The target is a DNA polymerase beta-like N-terminal domain-containing protein from Planctomycetia, possibly one domain of the full protein. Its binding site is a mostly helical surface with adjoining loops, where hydrophobic side chains lie among arginines.

Target sequence: MTLTNQDIARRLREHANKLARAGNNLYRIRAFRSAAMAVLGLPADVTELLASGGPGELERVPGIGKSLATTIAGYLIAPVPTDGGMAA

The starting design is a 91-residue minibinder: SPEAKLAALKRKLRKLKKVDNKLWRKVDKPDAKIKANEGGGDEALMAELKAQFRAIHRQLKAQDEKIMAVILKVRAQERAVARARRRRNGQ

The two are predicted to dock like this:
Amino acid sequence: MTLTNQDIARRLREHANKLARAGNNLYRIRAFRSAAMAVLGLPADVTELLASGGPGELERVPGIGKSLATTIAGYLIAPVPTDGGMAA
Amino acid sequence: SPEAKLAALKRKLRKLKKVDNKLWRKVDKPDAKIKANEGGGDEALMAELKAQFRAIHRQLKAQDEKIMAVILKVRAQERAVARARRRRNGQ
């Protein structure tokens, strides 16, 4: 139902792996992996941080920059499928 | 003690992150050479550089999995420490 920090970290890591297979920008690949590690190590749920202070609270976490904070926030508020596929 | 176990796990995590940093530095060279040779037309060189990049990336992926496993252990132990402290204070 609610994405856990483990779920978010898994998505970030999965995206980093896709970028690496495509031969994408090294800094982007590393950014996604670093964000996954940072999220996994948080003592508080990302959902709670976003509710209390928005994406800016995530930007304060070492390893999560502005772009990744926006990406993570998007995971939590965007229902994606229209044909009965599951939201990620 | 629960605190000593937590400290040991955090030391292990720090060591794993140092290895991770070394792997990222190792991949910088083939990545830079790929960028420098884009559009140069040397297909054999590009194939070799991309193979080096993929081999190091495989190592990075494996190292990432080790780090993530230890992060989960650190989180679990942090909860155990907090629980132990609450029992002493919650009587």
């Amino acid at each position: 139902m609610t994405l856990t920090n483990q779920d978010i970290a898994r998505r970030l890591r999965e995206h980093a792996n896709k970028l690496a297979r495509a031969g994408n920008n090294l800094y982007r690949i590393r950014a996604f992996r670093s964000a996954a590690m940072a999220v996994l190590g948080l003592p508080a749920d990302v959902t709670e941080l976003l509710a209390s202070g928005g994406p800016g609270e995530l930007e304060r976490v070492p390893g999560i920059g502005k772009s990744l904070a926006t990406t993570i926030a998007g995971y939590l508020i965007a229902p994606v499928p229209t044909d009965g596929g599951m939201a990620a | 003690s629960p605190e000593a176990k937590l400290a040991a796990l955090k030391r292990k995590l720090r060591k794993l992150k140092k290895v991770d940093n070394k792997l990222w530095r190792k991949v910088d060279k083939p990545d830079a050479k790929i960028k420098a040779n884009e559009g140069g037309g040397d297909e054999a060189l590009m194939a070799e550089l991309k193979a080096q990049f993929r081999a190091i990336h495989r190592q990075l992926k494996a190292q990432d999995e080790k780090i993530m496993a230890v992060i989960l252990k650190v989180r679990a132990q942090e909860r155990a420490v907090a629980r132990a402290r609450r029992r002493r204070n919650g009587q």

All structures and binding effects described here are predicted by computation rather than measured.

In the starting model, the binder's first helix sets Trp24 against target Leu26, Ile29, Arg30 and Arg33. Its second helix runs from target Ala20 past Arg33, Met37 and Leu40 to the loop at Leu42 and Pro43. Each variant makes one substitution in the best design so far, called the reference, which is initially the starting design.

His57→Tyr, in the binder's second helix, ranks far worse than the reference. The histidine lies against target Ala20 and hydrogen-bonds to Arg33. With tyrosine the binder docks differently, placing the ring against target Met37, Leu40 and Gly41, with a hydrogen bond to the Met37 backbone. These contacts apparently do not make up for losing the original arrangement.

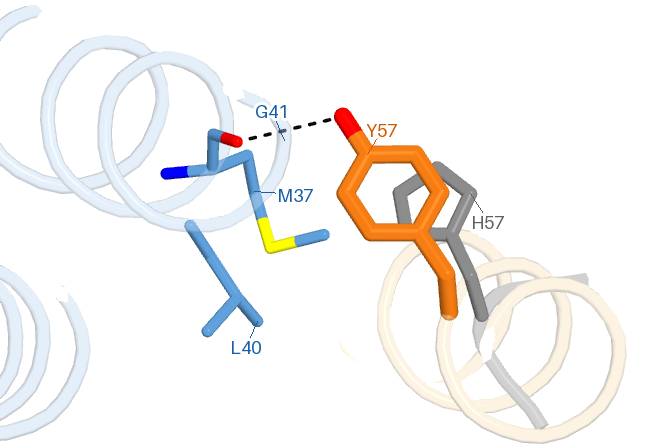
His57→Tyr near target Met37, Leu40 and Gly41, with the old binder laid onto the new pose, the old side chain gray, the new one orange and target residues blue. Here and below, any dashes link polar atoms that lie close in one sampled model; only those that persist from model to model count as bonds in the text.

Arg75→Tyr, further along the same helix, sends computed binding sharply down. The arginine rests on target Gly41, Leu42 and Pro43 and hydrogen-bonds to the Leu42 backbone, whereas the variant has no reliably modelled position on the target. A rigid ring probably cannot reproduce the reach of arginine's flexible chain and hydrogen-bonding tip.

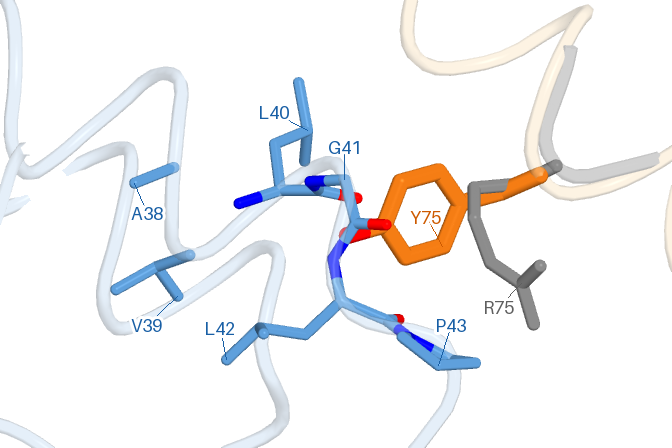
Arg75→Tyr superimposed on the reference pose, beside target residues Ala38 through Pro43.

With Glu65→Gln in the second helix, the modelled interaction gets much weaker. The glutamate only grazes target Arg13, yet the variant cannot be placed with confidence. Removing a negative charge near an arginine-rich surface may matter, but the contacts alone do not explain so large a loss.

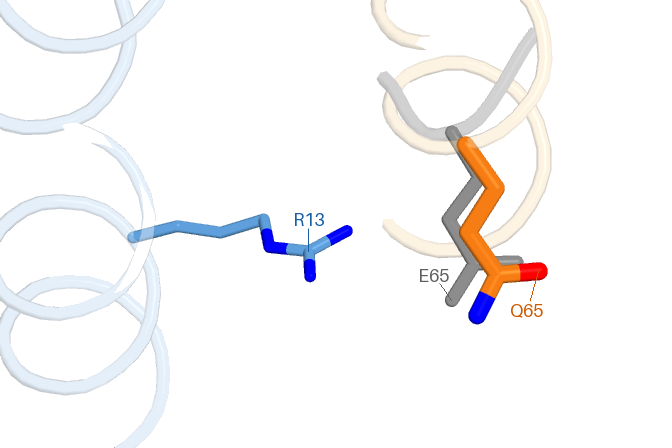
Glu65→Gln laid onto the reference pose, with target Arg13.

Ile71→Tyr, also in the second helix, underperforms badly in silico. Isoleucine sits against the hydrophobic side chains of target Met37 and Leu40, and tyrosine yields no dependable complex. Its longer ring and polar hydroxyl are probably a poor fit for this patch.

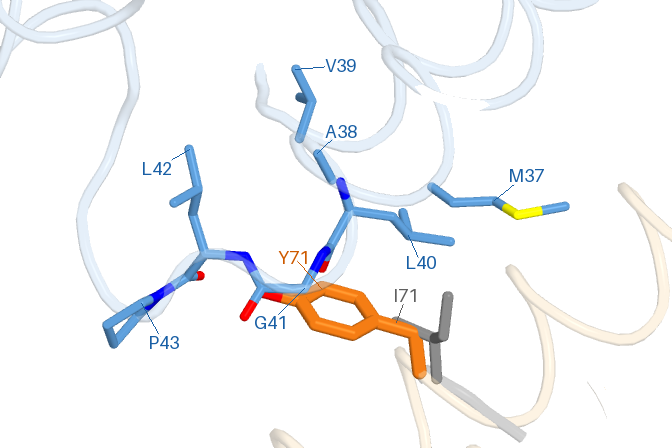
Ile71→Tyr overlaid on the reference pose, alongside target residues Met37 through Pro43.

Asp31→Met, in the binder's first helix, is computed to be strongly unfavorable. The aspartate contacts target Leu26, so a hydrophobic replacement might seem a natural match. Instead the binder shifts, the methionine meets target Gln6 and Leu40, and binder Arg75 loses both its packing and its backbone hydrogen bond with target Leu42. The cost likely comes from this wider rearrangement.

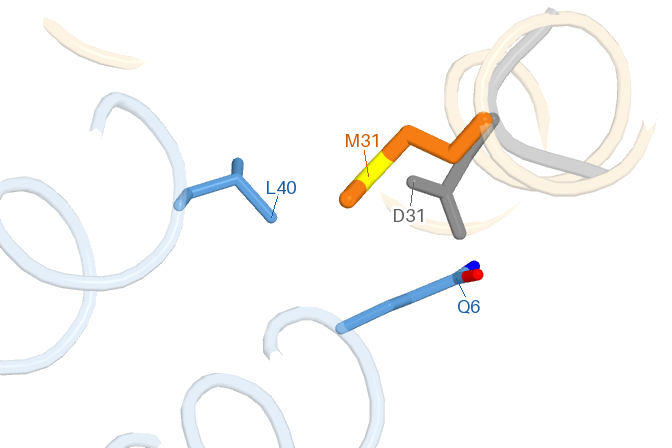
Asp31→Met with target Gln6 and Leu40, the old binder superimposed on the new pose.

Asp64→Trp, in the second helix, lowers computed binding by a wide margin. The aspartate forms a salt bridge with target Arg33 and lies against Met37. Tryptophan removes the charge and adds considerable bulk, and the docking becomes uncertain. This variant alone cannot separate the two effects.

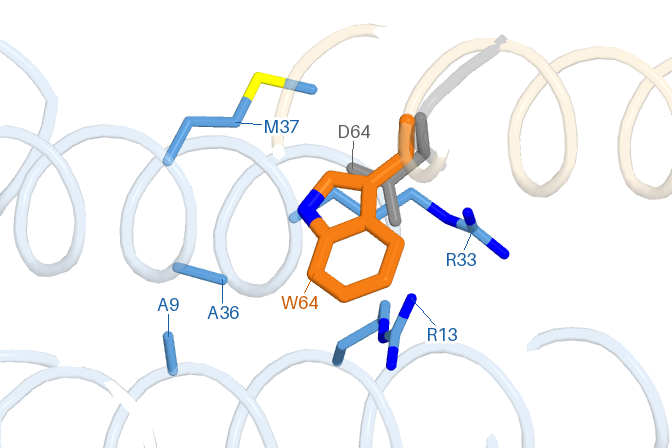
Asp64→Trp laid onto the reference pose, near target Arg13, Arg33, Ala36 and Met37.

Arg75→Ala in the binder ranks far below the reference. A methyl group can neither span target Gly41, Leu42 and Pro43 nor donate a hydrogen bond, and no convincing complex emerges. Since a small residue fares poorly here too, crowding is unlikely to be the whole explanation for tyrosine.

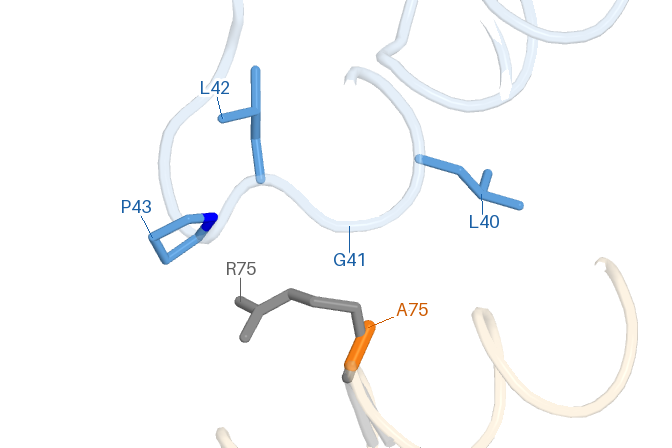
Arg75→Ala overlaid on the reference pose, facing target Leu40, Gly41, Leu42 and Pro43.

The binder substitution Asp64→Asn greatly weakens the modelled interaction. Asparagine is nearly the size of aspartate but cannot form the salt bridge to target Arg33, and the binder's placement is again unresolved. Together with the tryptophan result, this points to negative charge as the important property at position 64.

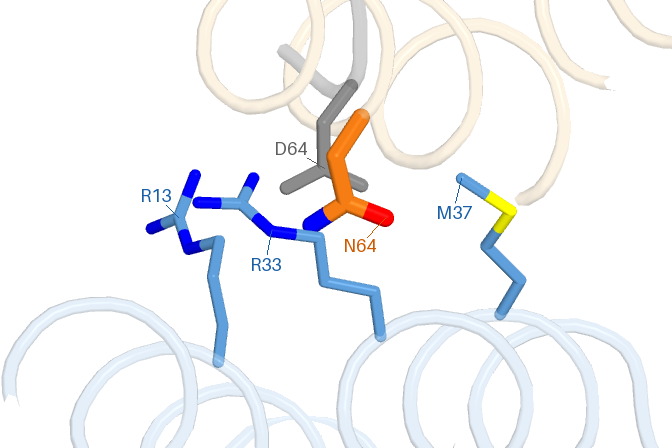
Asp64→Asn superimposed on the reference pose, with target Arg13, Arg33 and Met37.

With Arg75→Ser in the binder, computed binding falls steeply. Serine can donate a hydrogen bond, but it is probably too short to reach the target Leu42 backbone or cover the neighboring residues as arginine does. The prediction gives no trustworthy binding mode.

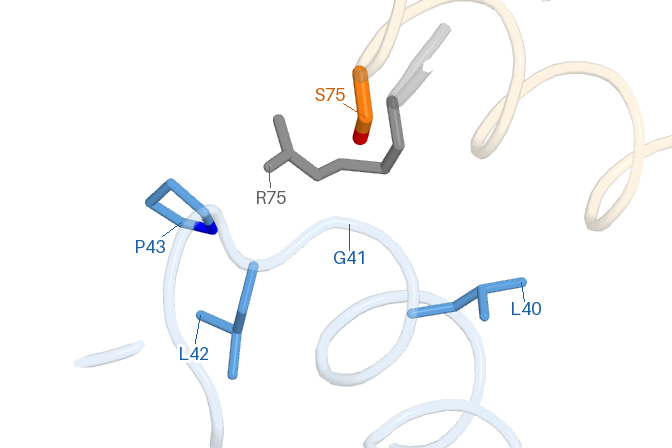
Arg75→Ser beside target Leu40, Gly41, Leu42 and Pro43.

Arg75→Leu, at the same position, is computed to be highly unfavorable. Leucine offers hydrophobic surface but no side-chain donor for the target Leu42 backbone, and it also leaves the docking in doubt. Aromatic, small, polar and aliphatic replacements all fall short, suggesting that this loop calls for arginine's combination of length and hydrogen bonding, and perhaps its charge.

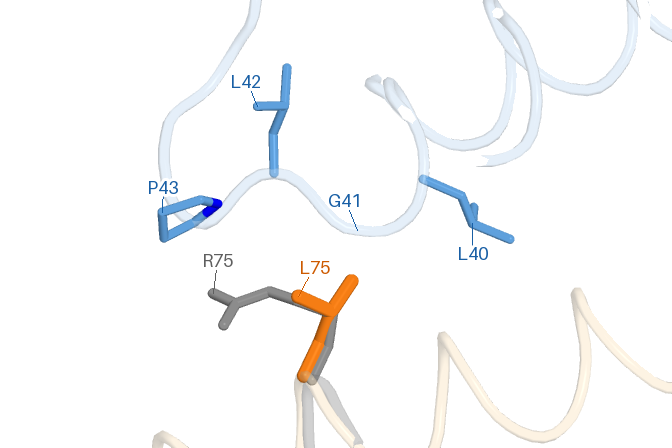
Arg75→Leu laid onto the reference pose, next to target residues Leu40 through Pro43.

Leu72→Lys, in the second helix, ranks much worse. Leucine contacts target Gln6 and Leu40, while the lysine ends up against target Leu26 in a different binding mode. A positive charge may be poorly tolerated beside hydrophobic Leu40. The starting design remains the reference.

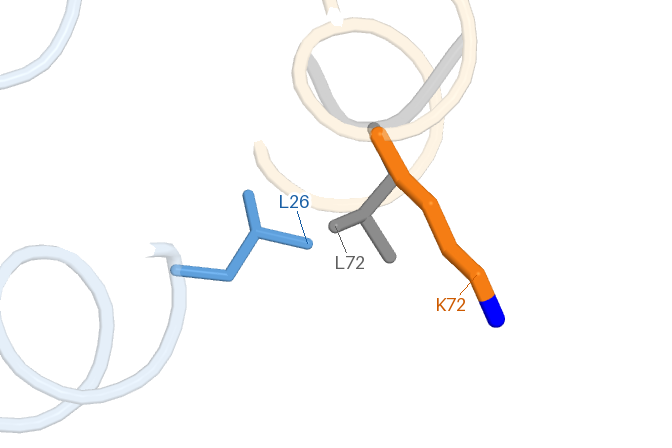
Leu72→Lys with target Leu26, the old binder overlaid on the new pose.

Leu60→Ile, in the second helix, outperforms the reference in silico. Both side chains make only glancing contact with target Arg33, so direct contacts do not explain the gain. Moving the branch closer to the backbone might adjust the binder's local packing. The substitution is carried forward, and this variant becomes the reference.

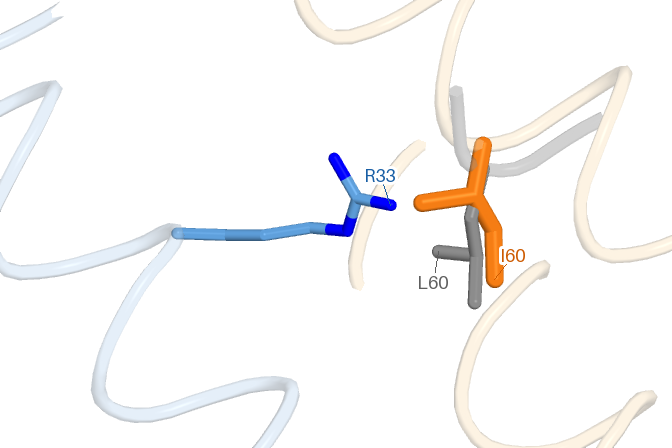
Leu60→Ile next to target Arg33.

His57→Tyr, now made in the binder carrying Ile60, raises computed binding. The histidine touches target Ala20 and Arg33 and hydrogen-bonds to the latter. Tyrosine keeps these interactions, adds a hydrogen bond to target Asn17, and extends its packing to Asn17 and Ile29. Elsewhere, binder Asp28 gains contact with target Leu26, while binder Met68 loses contact with target Ala36.

In this pose, the larger ring and its hydroxyl appear well suited to a partly hydrophobic, partly polar surface. The same substitution ranks far worse with Leu60, so its predicted effect depends on the residue about one helical turn away. The design with both Ile60 and Tyr57 becomes the reference.

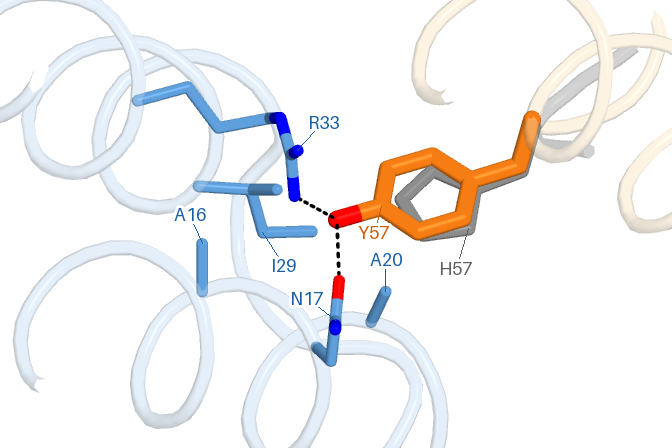
His57→Tyr among target Ala16, Asn17, Ala20, Ile29 and Arg33.

Asp28→Ile, in the first helix, leaves computed binding essentially unchanged. The aspartate rests against target Leu26, which isoleucine only brushes, while binder Asp20 gains a salt bridge to target Arg30. These changes may offset each other, or both may matter little. The reference keeps Asp28.

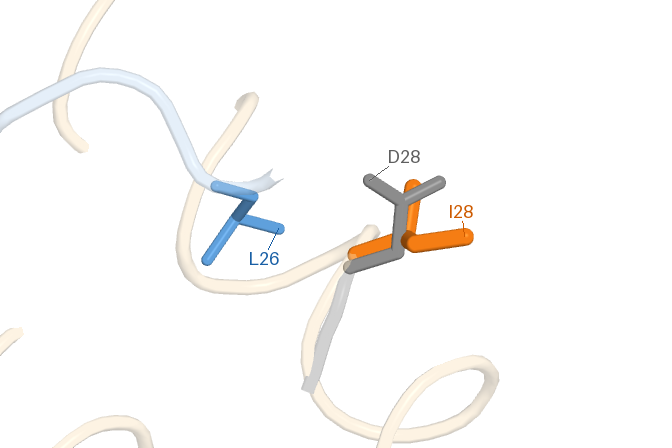
Asp28→Ile beside target Leu26.

Phe53→Leu, in the second helix, makes the modelled interaction far weaker. The phenylalanine ring lies against target Leu26, and with leucine the model finds no reliable docking. Hydrophobicity alone seems insufficient, and the ring's size or flat shape may support either this contact or the binder's own fold. Phe53 is retained.

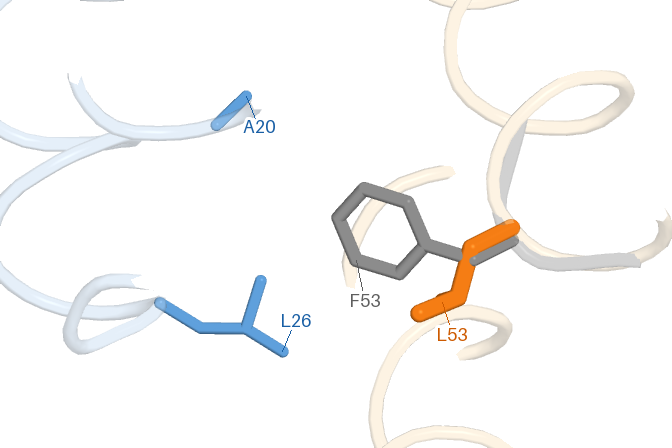
Phe53→Leu superimposed on the reference pose, near target Ala20 and Leu26.

Asp28→Leu, in the first helix, ranks about level with the reference. Leucine contacts target Leu26 just as aspartate does. As with isoleucine, a hydrophobic side chain brings no clear predicted benefit, suggesting that this position is tolerant. The substitution is not carried forward.

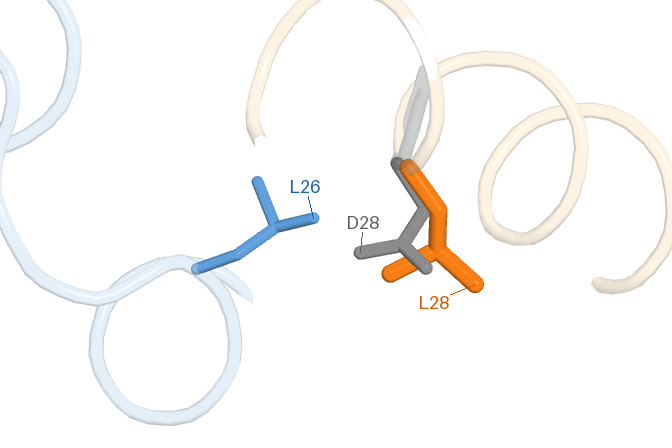
Asp28→Leu with target Leu26.

The best design overall carries Leu60→Ile and His57→Tyr. It ranks far better than the starting design, and its interface is predicted with confidence.

Final sequence: SPEAKLAALKRKLRKLKKVDNKLWRKVDKPDAKIKANEGGGDEALMAELKAQFRAIYRQIKAQDEKIMAVILKVRAQERAVARARRRRNGQ

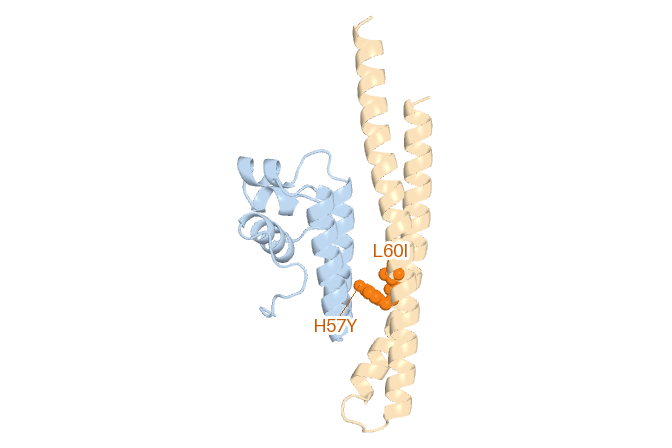
The whole final complex, with the target pale blue, the binder pale orange and the substituted binder side chains Tyr57 and Ile60 as orange spheres.

Against this target, the predictions favor a second helix that combines specific polar contacts with close hydrophobic packing. Binder position 64 calls for a negative charge, supplied by aspartate, opposite target Arg33, and position 75 for an arginine that reaches the target Leu42 backbone. Between them, binder Ile67, Met68 and Ile71 cover target Met37 and Leu40. Tyrosine is favored at binder position 57, where it links target Asn17 and Arg33, when position 60 is isoleucine rather than leucine.

Around target Leu26, the favored design places the aromatic Phe53 alongside first-helix Trp24, Val27, Asp28 and Asp31, with position 28 also accepting isoleucine or leucine. Binder Asn21 hydrogen-bonds to target Arg30, and binder Lys35 to the backbone of target Gly23 and Asn24, although no variant tests either position.

The predictions argue against replacing binder Arg75, neutralizing Asp64 or Glu65, enlarging Ile71 to tyrosine, or reducing Phe53 to leucine. They also disfavor methionine at position 31 and lysine at position 72, each of which moves the modelled binder away from its preferred placement.